Q: The target is a bacterial SRPBCC family protein: MADRLTFSASVQVRAAAADAFALVSDLRRKARLNPNIEVIRVELLGEEPVREGSMFAHRFRKGPRIVEYRSRCVRFEPPRLFVSLGETDPPFEVRVTVEPTPAGCRLTQEETVEATPALLDALDPAPAGGTGLGEMMRWLSLFPGGRRLGTELGAHQRERVARRLSEELRQWLEAIRQHLEPGGACGQDRGDT

The starting design is a 63-residue minibinder: DDDDDDDKVIIVHAVDDNFVIIKKGKKIYIILRVDGGLKVEKISEEEFEEILKNYPVEIVESQ

Predicted starting complex, target first:
Amino acid sequence: MADRLTFSASVQVRAAAADAFALVSDLRRKARLNPNIEVIRVELLGEEPVREGSMFAHRFRKGPRIVEYRSRCVRFEPPRLFVSLGETDPPFEVRVTVEPTPAGCRLTQEETVEATPALLDALDPAPAGGTGLGEMMRWLSLFPGGRRLGTELGAHQRERVARRLSEELRQWLEAIRQHLEPGGACGQDRGDT
Amino acid sequence: DDDDDDDKVIIVHAVDDNFVIIKKGKKIYIILRVDGGLKVEKISEEEFEEILKNYPVEIVESQ
Repeated sequence: MADRLTFSASVQVRAAAADAFALVSDLRRKARLNPNIEVIRVELLGEEPVREGSMFAHRFRKGPRIVEYRSRCVRFEPPRLFVSLGETDPPFEVRVTVEPTPAGCRLTQEETVEATPALLDALDPAPAGGTGLGEMMRWLSLFPGGRRLGTELGAHQRERVARRLSEELRQWLEAIRQHLEPGGACGQDRGDT
Repeated sequence: DDDDDDDKVIIVHAVDDNFVIIKKGKKIYIILRVDGGLKVEKISEEEFEEILKNYPVEIVESQ
């Protein structure tokens, strides 16, 4: 079993599965709905339309850092399944499923991060210390494969960290839902300039 | 690596929750939540000091 760190959230959407799928599989549109990042640019590398094999170049700001990476669509099964791999360190996978329901669809996103040597070294515990170490472990212990942490995080600490990261993903899915549902916010045409 | 078994760890939390920095002697990592995963970067001492000067943080020292 590979060491992996997984986050997941779902939202019910009163919109057709095909409309939800079209949005979430076009990362240029999807990324701009994330309230927790500042998108500078997301570009499709290659030709329209988005399909299996499509690559995107991502550029966004996170605090004092500008983050750049590429992603590649490895599964494209409209209107139900979109899987993308992020070419970062550590690498990650985003799996999006869209399930039709009587009132519209259920949108589920699962994010999986590979536990690379760099991530594991960063998470490797230091000698027991102040409360700050506990807070750092709280942030990082959402990862099911977070070996080498060295601290015995309690179930309550793990639940709190899991809740926080799931909350951020839920916020993103909620913004997507609001965009898709009738009377939602207008689409954003803030193009690259 | 040439330290005398000093295991000091410094943890830096961005006040706005945008990053965590973990300094383990000469190894300095910044961990960022990205849209789909995490990004771990090794940064230099110079970059670390620049971030501390320009970005609101809370610092915790393990010892």

What is the site like?

A: On the target, strands supply F60, V67, Y69 and charged K62, R65 and E111, alongside a loop bearing G63 and P64. Helices add D121, R160, R164, E168 and hydrophobic L119, L165 and W172. All structures and binding effects here are computed, not measured.

Q: What do the binder mutations K27S and Y29L do?

A: Predicted binding is reduced. K27 forms a salt bridge with target D121, and Y29 hydrogen-bonds to it. Neither replacement keeps that link, and the binder adopts another pose, with L29 against target T131. The starting design remains the baseline.

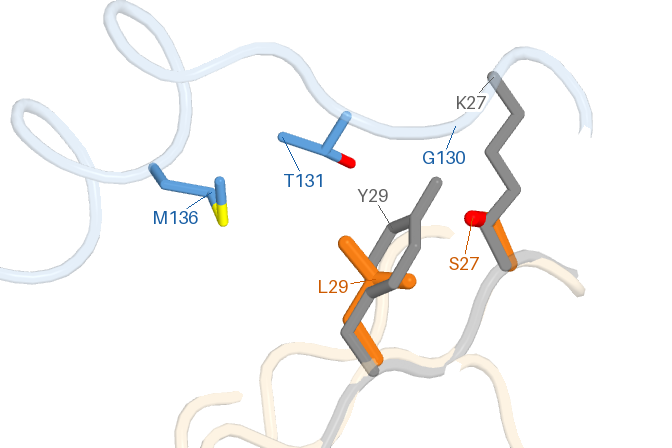
K27S and Y29L near target T131 and M136, with old side chains gray (overlaid on the new pose), new ones orange and target residues blue. Here and below, any dashes link polar atoms that lie close in one sampled model; some don't hold up in repeat predictions, and the text doesn't count them.

Q: And R33T with L38I, in neighboring strands?

A: This mutant comes out behind in the prediction and is dropped. I38 gains packing on target V113, L119 and L165, but T33, though still hydrogen-bonded to K62, lacks arginine's salt bridges with target E111 and E168. The lost charge may outweigh the packing.

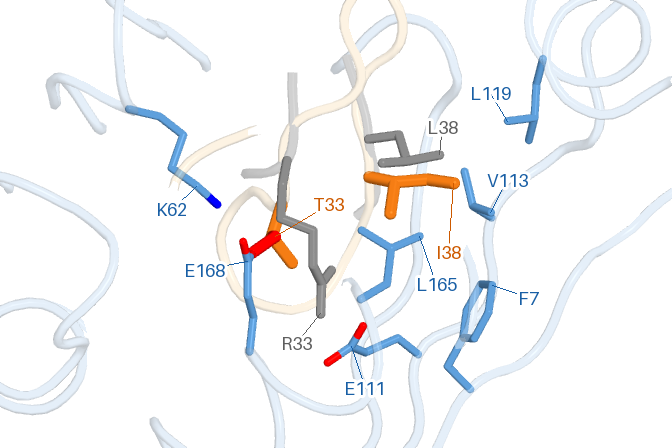
R33T and L38I among target K62, E111, L119 and E168.

Q: How about D7N and H13F?

A: The pair is predicted to boost binding and becomes the baseline. Strand residue H13 has no steady contact, whereas F13 packs on target R160, and binder A14 gains a backbone hydrogen bond to R164. In the loop, N7 loosens contact with target P127. The phenyl ring plausibly helps, but neither mutation is isolated.

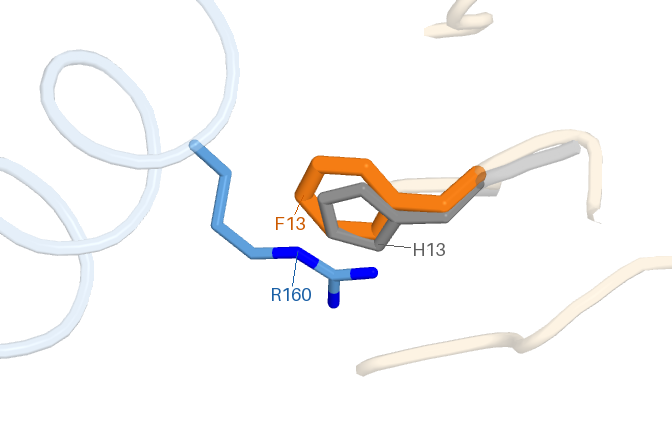
H13F beside target R160, with the old binder overlaid.

Q: What follows from D6N with E58M?

A: Predicted binding is sharply reduced, with no reliable pose, so the baseline stands. Loop residue D6 only grazes target A128, but strand residue E58 has a salt bridge with target R160 that neutral methionine cannot make.

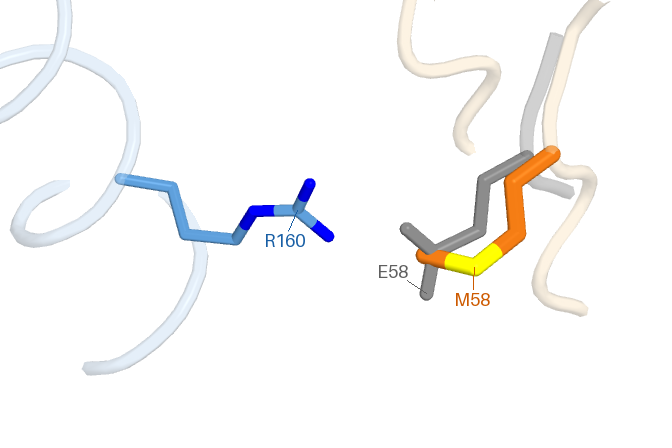
E58M, placed on the earlier pose, near target R160.

Q: And L32S with E58F?

A: These are predicted to be very damaging and are discarded. No convincing complex forms. Serine shortens a strand side chain that packs on target R65, and phenylalanine cannot pair with R160. Losing E58 is common to this mutant and the previous one, suggesting that its charge matters.

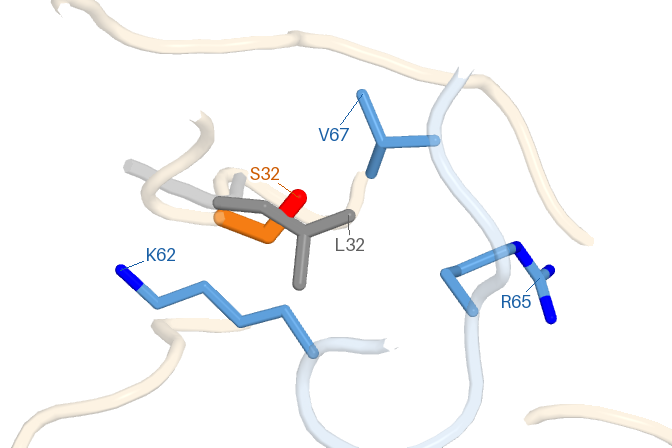
L32S, placed on the earlier pose, near target K62, R65 and V67.

Q: What about F13Q and F19L?

A: The mutant falls far behind in the prediction and is set aside. In the baseline, F13 rests on target R160 and loop residue F19 on G63 and P64. Without both rings the pose is uncertain, perhaps because flat surfaces suit these patches.

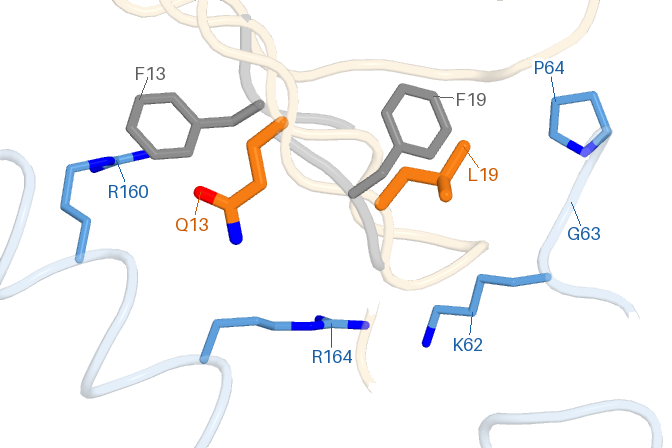
F13Q and F19L with target G63, P64, R160 and R164.

Q: What does D17N do, in a binder loop?

A: Predicted binding is improved, and N17 joins the baseline. D17 merely brushes target G63, while N17 packs on target E168. A similarly sized neutral side chain probably avoids repulsion from that glutamate.

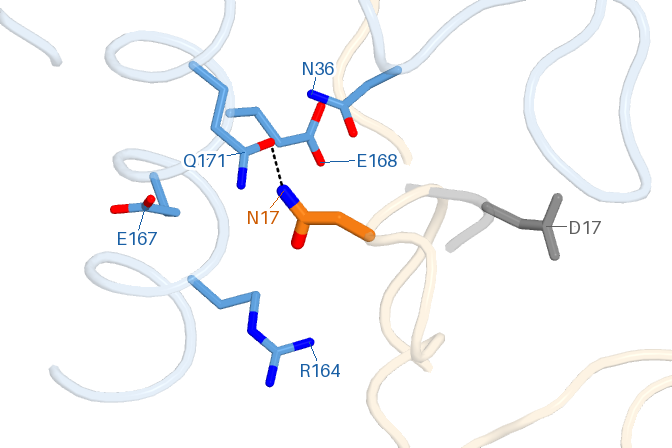
D17N near target R164 and E168, with the old binder overlaid.

Q: How do the strand mutations R33W and V60E fare?

A: They are predicted to diminish binding greatly, so the baseline holds. E60 gains a salt bridge with target R160, where valine has no steady contact. W33 packs on target L169 and W172, but trades arginine's salt bridge with E111 for a hydrogen bond, and the pose shifts. Bulk seems a poor substitute for charge.

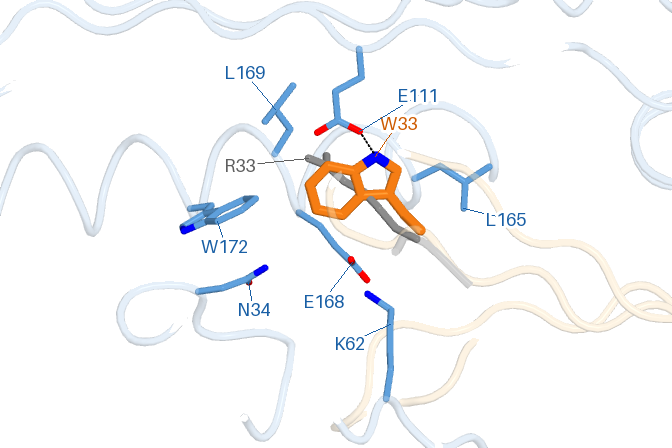
R33W among target E111, E168, L169 and W172.

Q: And V34S with E61W?

A: Predicted binding drops steeply, leaving no trustworthy pose, and neither is kept. V34 packs on target F60 and V67, a hydrophobic patch ill suited to serine. Tryptophan also adds bulk where E61 meets target M136. Either strand change could be responsible.

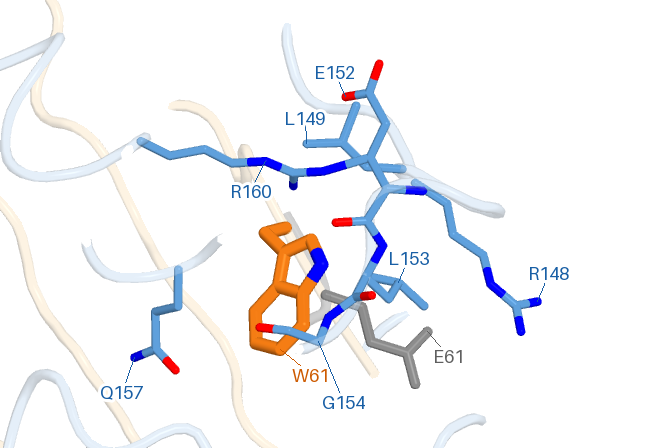
E61W, placed on the earlier pose, near target L153, Q157 and R160.

Q: What about K39M, on a strand?

A: It comes out behind in the prediction, so lysine stays. K39 hardly reaches target V67, while M39 packs on V67 and T88. However, the pose shifts and binder F13 and I22 lose their packing on target R164 and A122, which may cancel the local gain.

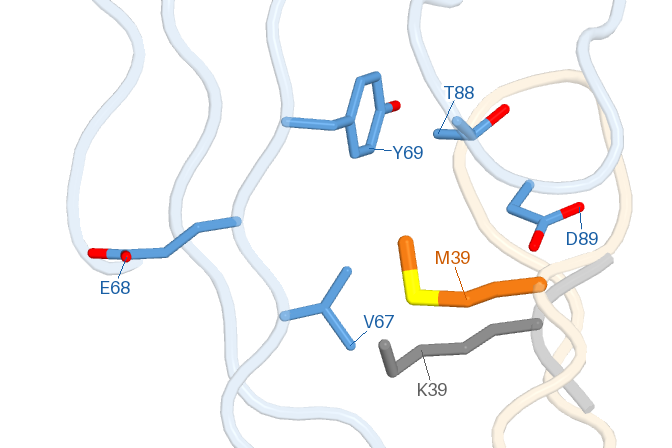
K39M beside target V67 and T88.

Q: What happens with L32Y and V60E?

A: Together they are predicted to be advantageous and enter the baseline. Y32 keeps leucine's packing on target K62 and R65, while E60 adds a salt bridge with R160 in a shifted pose. Since V60E also appears with R33W, tryptophan looks the likelier cause of that earlier setback.

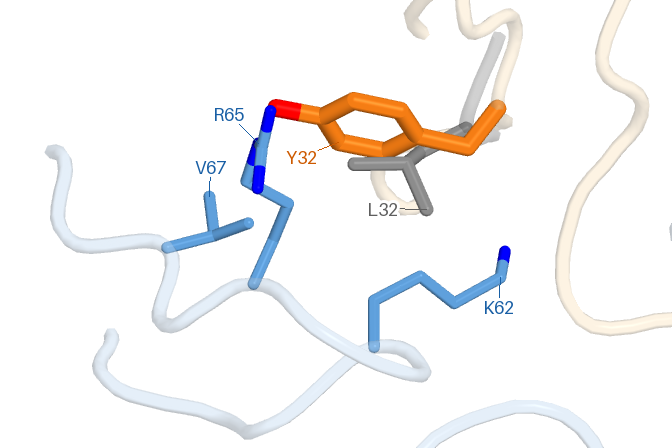
L32Y against target K62, R65 and V67.

Q: And V34A with E47H?

A: Predicted binding is greatly reduced, and the baseline is retained. V34's packing on target F60 and V67 disappears, as does helix residue E47's salt bridge with target R65. The binder sits differently, with neither replacement in steady contact. As with V34S, a smaller side chain may cover this patch poorly.

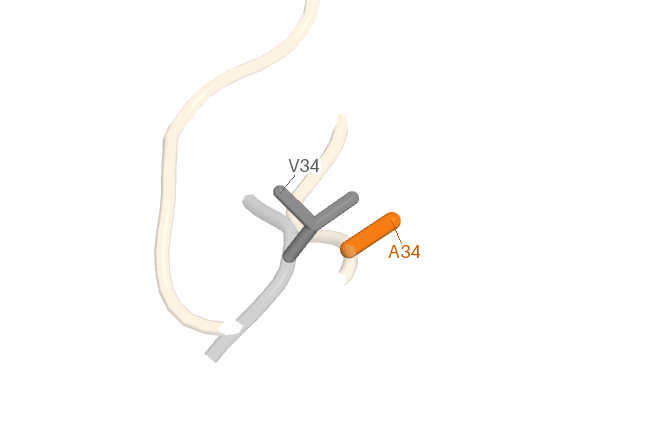
V34A, with the old binder overlaid and no target residue close enough to draw.

Q: What about the loop mutations F19M and G36A?

A: They are predicted to diminish binding and are not adopted. M19 keeps target P64 and reaches K62 and R65, but leaves G63. A36 packs on target F92 and E111, which glycine scarcely meets. Elsewhere, binder A14 and K24 lose polar links to target R164, A122 and D124, possibly offsetting those gains.

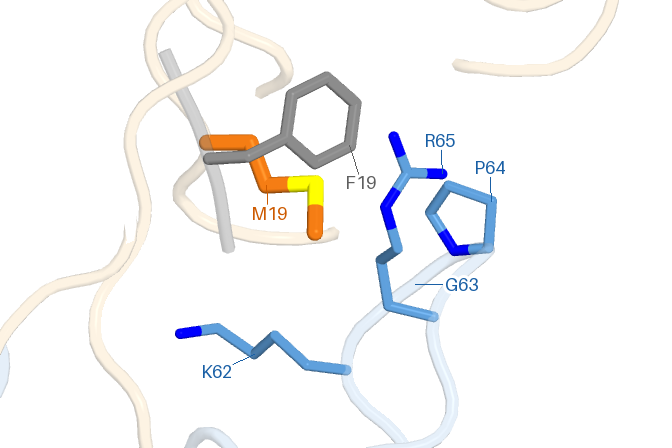
F19M beside target K62, G63, P64 and R65.

Q: How does L38F fare?

A: It is predicted to be highly damaging, so leucine remains. L38 packs on target L119 and L165, whereas F38 meets target F7 instead, and binder K24 loses its hold on A122. The rigid ring probably fits this hydrophobic spot poorly.

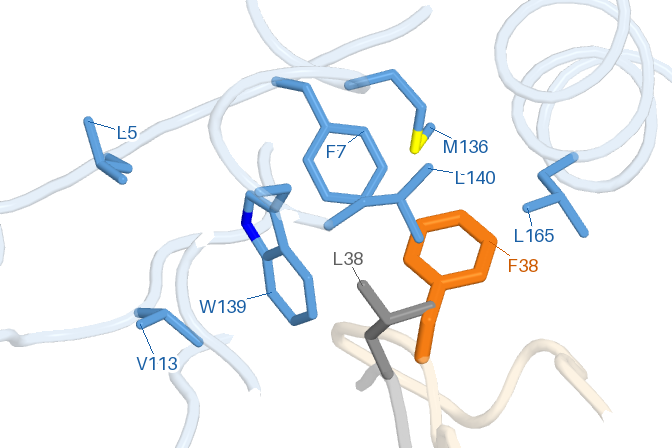
L38F among target F7, V113 and L165.

Q: And I30L with D35Q?

A: This mutant comes out ahead in the prediction and becomes the baseline. Strand residue L30 keeps target P64 and adds R65. In the loop, Q35 preserves aspartate's contacts with target F60, Y69 and W172, adding packing on I37 and a hydrogen bond to H58. A longer, neutral side chain may suit these aromatic surroundings, though the credit cannot be divided.

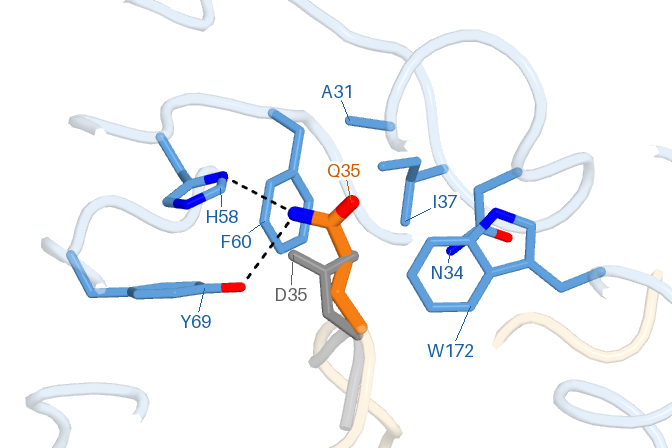
D35Q among target I37, H58, F60, Y69 and W172.

Q: Which design is best overall?

A: That one, carrying D7N, H13F, D17N, I30L, L32Y, D35Q and V60E, with a confidently modelled interface and predicted binding far better than at the start: DDDDDDNKVIIVFAVDNNFVIIKKGKKIYLIYRVQGGLKVEKISEEEFEEILKNYPVEIEESQ

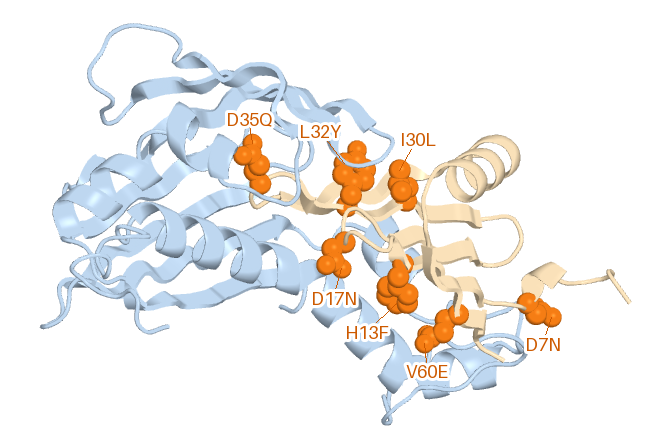
The final complex, with the target pale blue, the binder pale orange and changed side chains as orange spheres.

Q: What does this target want from a binder?

A: The predictions favor matched charges: binder R33 against target E111, E58 and E60 against R160, E47 against R65, and K27, supported by Y29, against D121. They favor rings at binder 13 and 19, against target R160 and P64, and leucine at 30 and tyrosine at 32 along R65. Binder V34 and L38 provide aliphatic packing, while neutral amides suit 17 and 35.

Many of these preferences rest on paired mutations, so they are tentative. The predictions argue against removing those salt bridges, shrinking 34, placing an acid at 17 or an aromatic at 38, and gaining local packing, as with K39M, at the expense of contacts elsewhere.